# Editing a nanobody against a Caulobacteraceae Lipo-like protein

Our target was a Lipo-like protein from Caulobacteraceae.

Target sequence: MQPPAGTAEVTGSVIYRERIMLAPPGVVTVTLADTSPMDAPAKVIATQVISDVRAPPINFKLAYDPAKIIPNHTYSVSARIEVDGKLRFITDTHTPVITRGAPTHVEMIAVGVPQT

Starting nanobody, numbered sequentially along the chain: QVQLVESGGGSVQAGGSLRLSCAASGSTSDIVTVGWFRQAPGKEREGVAALSTIRGTTYYANSVKGRFTVSLDNAKNTVYLQMNSLKPEDTALYYCAATTDFVRGPLSPRSYKYWGQGTQVTVSA

A model of the two together, with the target as the first chain:
Amino acid sequence: MQPPAGTAEVTGSVIYRERIMLAPPGVVTVTLADTSPMDAPAKVIATQVISDVRAPPINFKLAYDPAKIIPNHTYSVSARIEVDGKLRFITDTHTPVITRGAPTHVEMIAVGVPQT
Amino acid sequence: QVQLVESGGGSVQAGGSLRLSCAASGSTSDIVTVGWFRQAPGKEREGVAALSTIRGTTYYANSVKGRFTVSLDNAKNTVYLQMNSLKPEDTALYYCAATTDFVRGPLSPRSYKYWGQGTQVTVSA
Repeated sequence: MQPPAGTAEVTGSVIYRERIMLAPPGVVTVTLADTSPMDAPAKVIATQVISDVRAPPINFKLAYDPAKIIPNHTYSVSARIEVDGKLRFITDTHTPVITRGAPTHVEMIAVGVPQT
Repeated sequence: QVQLVESGGGSVQAGGSLRLSCAASGSTSDIVTVGWFRQAPGKEREGVAALSTIRGTTYYANSVKGRFTVSLDNAKNTVYLQMNSLKPEDTALYYCAATTDFVRGPLSPRSYKYWGQGTQVTVSA
């Protein structure tokens, strides 16, 4: 199905390099945000929550309003993977999208967090 | 939600040492970065040191490099700030802060969501 007029999408996938299945299944949160200020919180534009995730790749599709995009701003996507309500994997770099020559289809690699 | 409680503040003569502790409770597995900040009377809150819980990377303000060390004890959910060679200029209320997202400005107060109440450090000449 085509998106409605005045709607655009950022698409892609999230992986992690560890060769493990998530048990119990995880929840992946993918976030599109305005990350222009380096020393301020990102301004969230769109979020997708993907449940019952067992293994990568985790495909995502984030809709946004292109009329609200400021051309000289920096936009980024990020992802978090939780299992049993606890953070298990996270992207720890910014993945630029949409503006300043950045793509709208991206692949993200999440890194494992220490378990305690 | 994350709660942070600082301890270890006190009075010390110049040249002395103190170790501050920041005990975290609540949803502590969500913490990605912990920072130490300080505020002297009439001055803005400034970043002192920070640590990424993901990669273990440490960050220090130029004024404290070589004198202060931030470290983490995951088993106790506690972050420490070891302060050596203290100077009167280090006198301030010291805060622990944490955030659950990756930050690009680890010494910027605006990057942090959760804050402790502060512990006073006083360094006499």

Every structure and binding effect here was predicted by computation, and none is an experimental finding.

## G105→N

In the first step, the G105→N variant was predicted to bind about as well as the starting design, our initial reference. That design had no reliable placement on the target. The new CDR3 asparagine lay against target M38 and hydrogen-bonded to D39, but this brought no clear advantage, so the reference stayed.

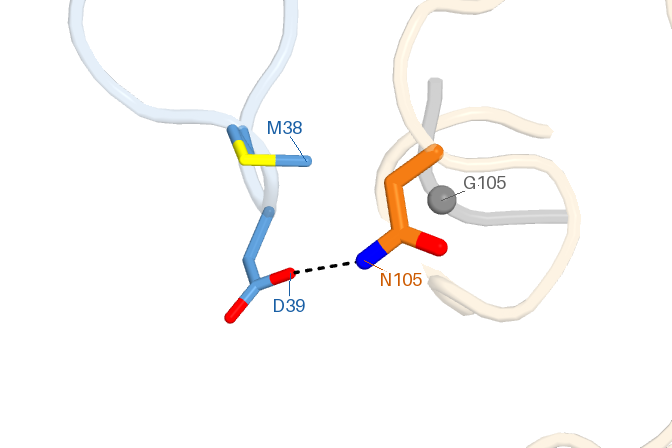
G105→N beside target M38 and D39, with the old side chain gray, the new one orange and target residues blue. The close-ups each come from a single predicted structure, whose polar contacts are dashed; some don't hold up in repeat predictions, and the text doesn't count them.

## V32→L/S108→N

With V32→L/S108→N, the modelled complex seemed more loosely bound. These swaps enlarged a hydrophobic side chain in CDR1 and a polar one in CDR3. Neither design docked convincingly, so no contacts could explain the loss, and the pair was dropped.

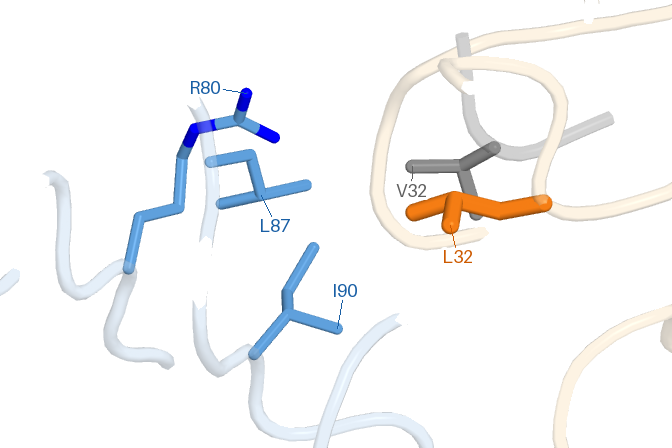
V32→L with target R80, L87 and I90.

## R55→G/S111→R

Predicted affinity for R55→G/S111→R went down. A positive charge left CDR2, and another appeared in CDR3. With the binding geometry still uncertain, we could not tell which swap mattered, and neither was kept.

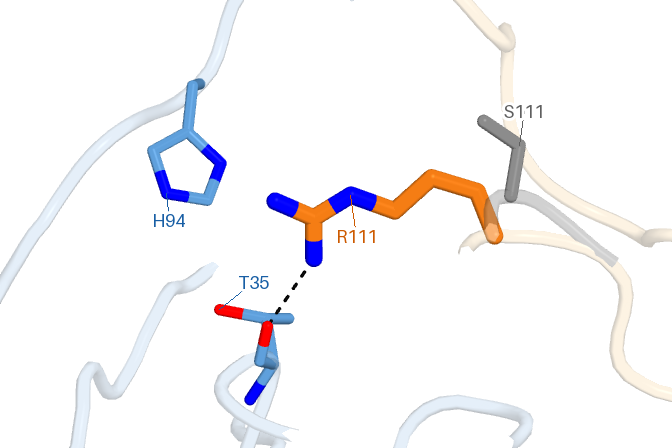
S111→R with target T35 and H94, the old binder laid onto the new pose.

## R104→Y

R104→Y underperformed the reference in the predictions. This single swap suggested that CDR3 was better served here by a flexible, charged arginine than by an aromatic ring, although there was no dependable pose to show why. The arginine stayed.

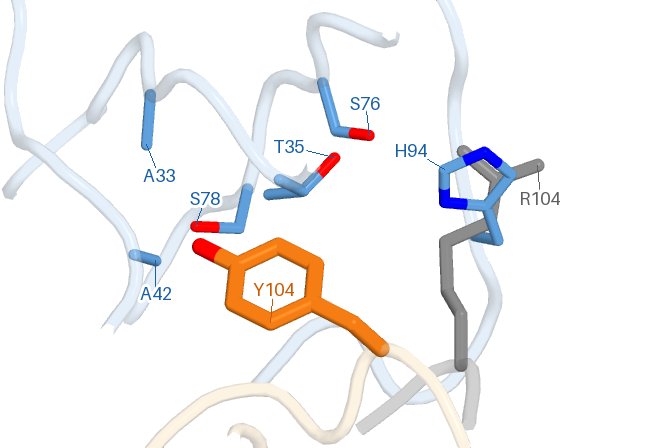
R104→Y with target A33, T35, A42, S76, S78 and H94, the old binder laid onto the new pose.

## S108→I/R110→I

The S108→I/R110→I variant's computed affinity decreased. Two polar CDR3 residues had become branched and hydrophobic, giving up their side-chain hydrogen bonding. The placement remained too uncertain to tie the loss to that chemistry, and the reference held.

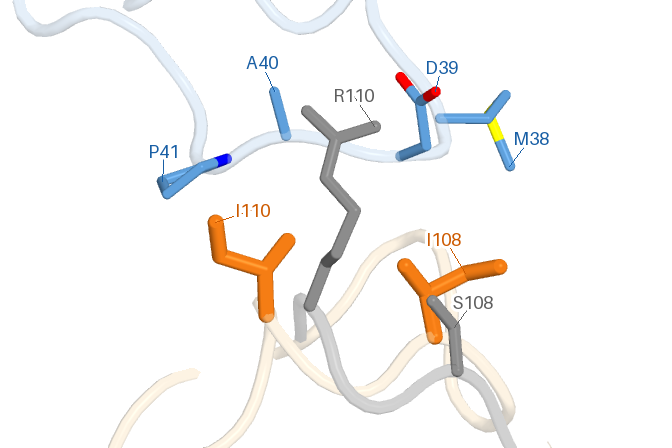
S108→I/R110→I with target M38, D39, A40 and P41.

## S29→A/S108→N

S29→A/S108→N was predicted to destabilize the complex and was discarded. It removed a hydroxyl from CDR1 and again put an amide at binder position 108, without yielding a trustworthy pose. Every variant that replaced S108 had now lost, but each had carried a second swap.

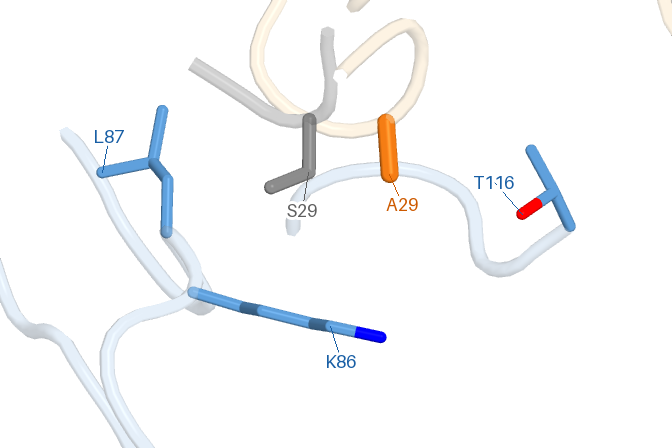
S29→A with target K86, L87 and T116.

## F102→L

The F102→L variant was expected to be about as good a binder as the reference. Leucine kept this CDR3 position hydrophobic while removing the ring. Since neither version settled clearly on the target, the tie said little about the ring's role, and phenylalanine remained.

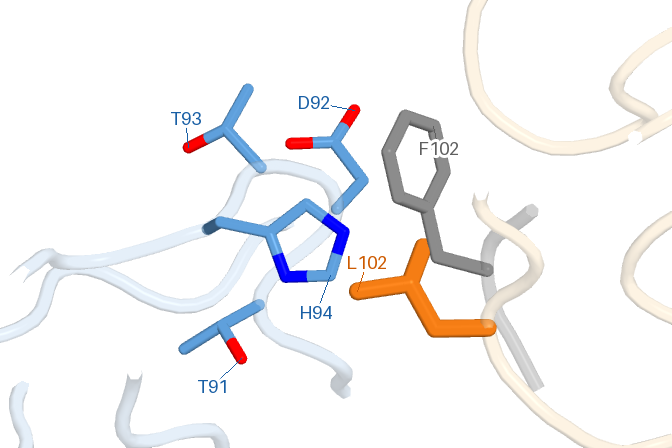
F102→L with target T91, D92, T93 and H94.

## D30→N/S111→N

With D30→N/S111→N, the modelled complex seemed far more tightly bound, and a defined interface emerged. In CDR1, N30 hydrogen-bonded to the backbone of target L87. In CDR3, N111 hydrogen-bonded to the backbone of target M38 and rested against A40.

Why might asparagine suit both places? Unlike aspartate, it is neutral and can donate a hydrogen bond to a backbone carbonyl, and it reaches farther than serine. The swaps arrived together, so neither could take the credit alone. Both were carried forward in the new reference.

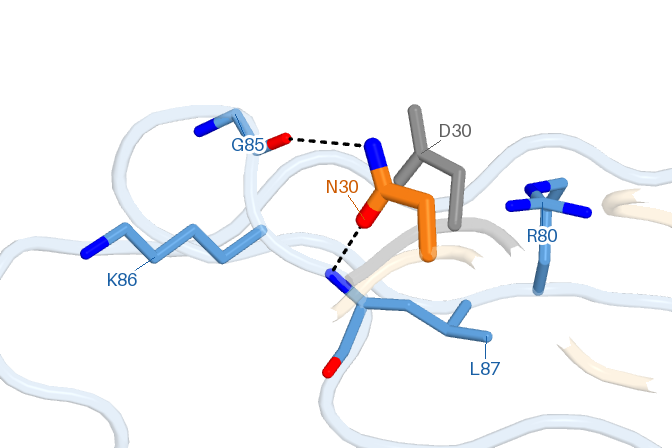
D30→N with target R80, G85, K86 and L87.

## V34→M

Predicted affinity for V34→M stayed about the same. Neither valine nor the longer methionine at this CDR1 position made lasting contact with the target, which probably explained the indifference. We kept valine.

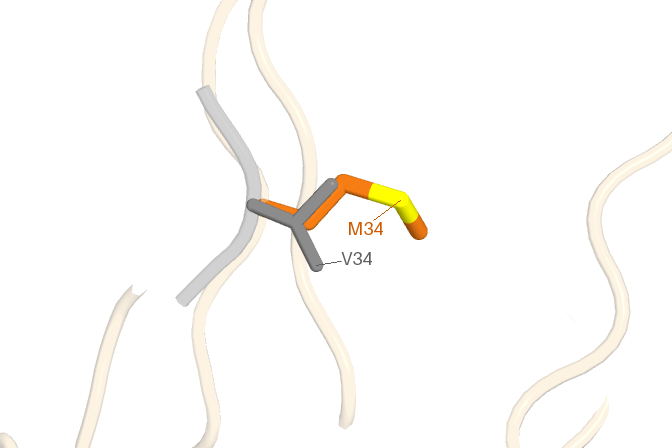
V34→M, with no target residue close enough to draw.

## I54→V/R55→V

I54→V/R55→V performed much like the reference in the predictions. In CDR2, I54 had leaned on target I90, V111 and V113, and the smaller valine still found hydrophobic company in I90, V113 and P114. Binder R55 had packed against target D92 and formed a salt bridge with it, whereas valine only grazed it.

The salt bridge thus appeared dispensable, at least in this pairing. The reference did not change.

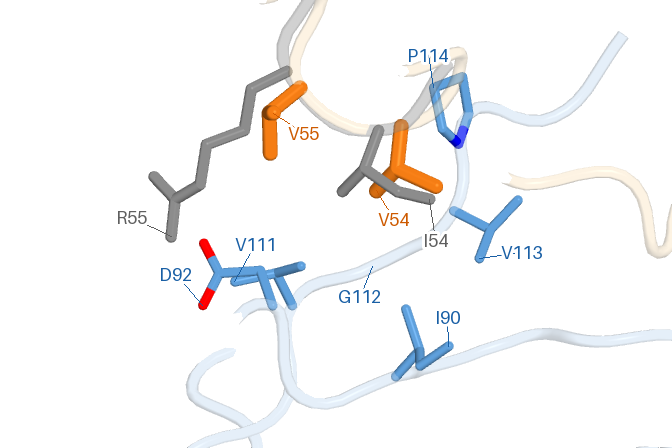
I54→V/R55→V with target I90, D92, V111, G112, V113 and P114.

## F102→W/R110→I

The F102→W/R110→I variant's computed affinity decreased. Binder F102 had lain against target D92 and T93, and tryptophan added packing on H94 and a hydrogen bond to the D92 backbone. At binder position 110, arginine had touched target A40, while isoleucine touched P41 as well.

So the contacts grew while the prediction worsened, and they did not explain the result or single out either swap. Both were dropped.

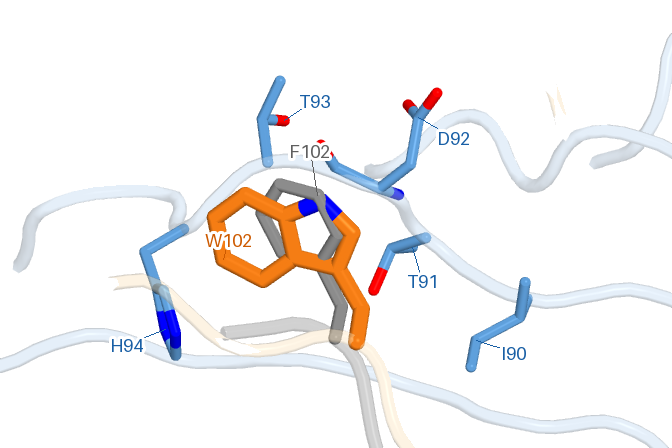
F102→W with target I90, T91, D92, T93 and H94.

## R110→W

R110→W was predicted to destabilize the complex severely. Where arginine had rested on target A40, tryptophan spread across D39, A40 and P41 and hydrogen-bonded to the D39 backbone.

But look at its CDR3 neighbors. Binder S108 lost its packing and hydrogen bond with target D39, bonding to the M38 backbone instead, and binder N111 lost its own bond to that backbone. The rigid, bulky ring plausibly disturbed the fit between the two loops. Arginine stayed.

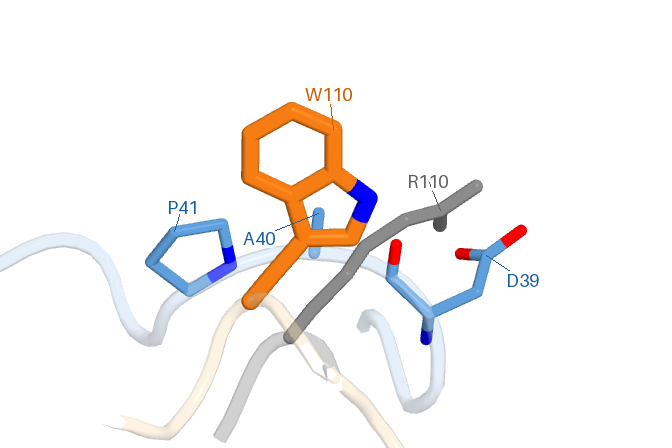
R110→W with target D39, A40 and P41.

## T100→R

The T100→R variant was predicted to be about as good a binder as the reference. This CDR3 position hydrogen-bonded to target R80 through its backbone both before and after the swap. Arginine added a salt bridge to target E82, but also brought its positive charge close to R80. Attraction and repulsion may have cancelled, and the swap was not kept.

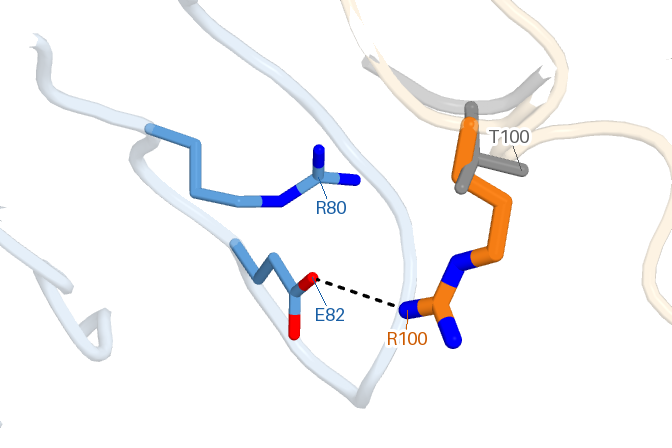
T100→R with target R80 and E82.

## T99→V

With T99→V, the modelled complex seemed more tightly bound. Neither residue made persistent contact with the target, so the contacts offered no explanation. Valine has nearly threonine's shape, with a methyl replacing the hydroxyl, and it may have improved packing at the base of CDR3. This variant became the reference, keeping both asparagines.

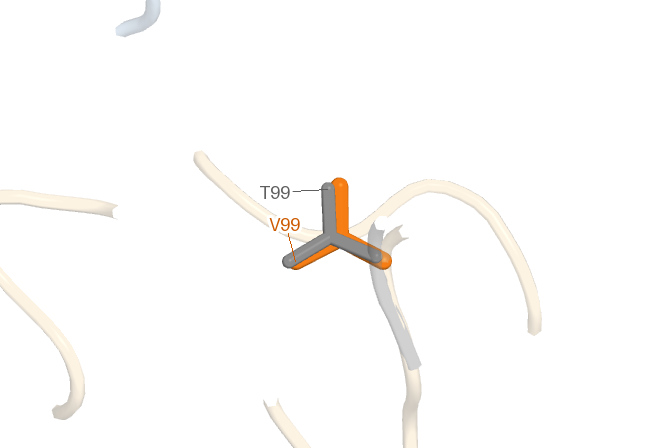
T99→V, with no target residue close enough to draw.

## I54→V/G105→N

Predicted affinity for I54→V/G105→N stayed about the same. Binder I54 had packed on target I90 and V113, whereas valine only brushed these and nearby residues. Binder position 105 kept its backbone-to-backbone hydrogen bond with target M38, which needs no particular side chain.

Meanwhile, binder R104 lost its packing on target T35 and a hydrogen bond to it, at no evident net cost. The reference remained.

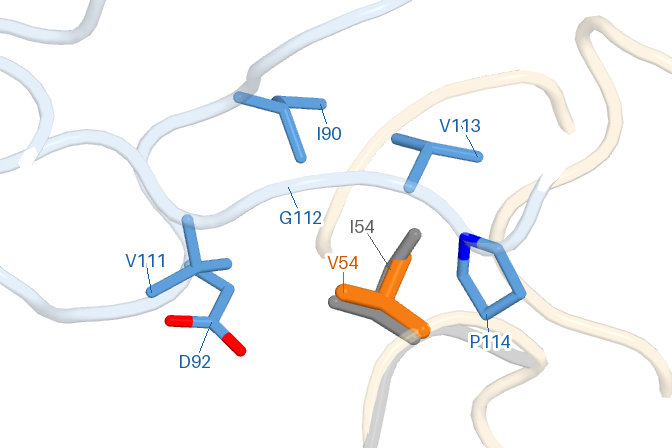
I54→V with target I90, D92, V111, G112, V113 and P114.

## R110→G

R110→G performed about like the reference in the predictions and was not adopted. Arginine's packing on target A40 gave way to glancing contact with D39, A40 and P41. Binder N111 gained packing on target D39, while binder S108 lost its hydrogen bond to the D39 backbone and binder R104 lost packing and a hydrogen bond with T35.

Removing this side chain was tolerated, unlike replacing it with tryptophan, so avoiding awkward bulk seemed to matter more than keeping the charge. The S108 bond had broken in both variants, making it an unlikely sole cause of tryptophan's penalty.

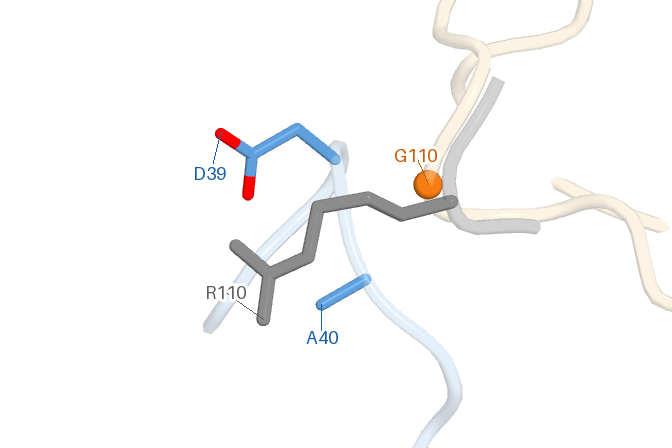
R110→G with target D39 and A40.

## The overall best: D30→N/T99→V/S111→N

The best design carried D30→N/T99→V/S111→N. It was predicted to bind far better than the start, with moderate confidence in its interface.

Final sequence: QVQLVESGGGSVQAGGSLRLSCAASGSTSNIVTVGWFRQAPGKEREGVAALSTIRGTTYYANSVKGRFTVSLDNAKNTVYLQMNSLKPEDTALYYCAAVTDFVRGPLSPRNYKYWGQGTQVTVSA

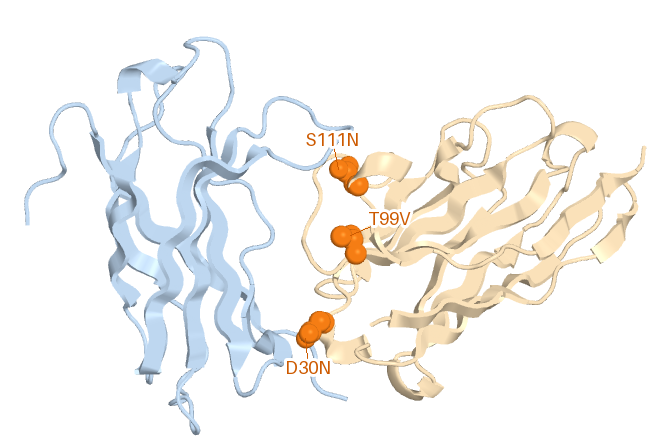
The whole final complex, with the target pale blue, the binder pale orange and the side chains that differ from the start as orange spheres.

## What the target wants from a binder

The predictions favored neutral amides that could reach the target's backbone. Binder N30 bonded to target G85 and L87, and binder N111 to M38, and together these swaps brought the large predicted gain. Hydrophobic valine was preferred to threonine at binder position 99, probably for indirect reasons.

CDR3 carried most of the interface. Binder G105, S108 and N111 followed the target's M38–A40 loop, R104 engaged target T35, M38 and H94, F102 lay against D92 and H94, and the T100 backbone met R80. The results supported keeping arginine at 104 and, more tentatively, serine at 108 and phenylalanine at 102. In CDR2, isoleucine or valine at 54 suited target I90 and V113, while binder R55's salt bridge to D92 appeared optional.

Above all, the predictions argued against tryptophan at binder position 110, where flexible arginine or tiny glycine was acceptable. Isoleucine there was suspect too, though only tried alongside other swaps. Tyrosine at 104 was disfavored in the starting design, and a positive charge at 100, beside target R80, brought no computed benefit.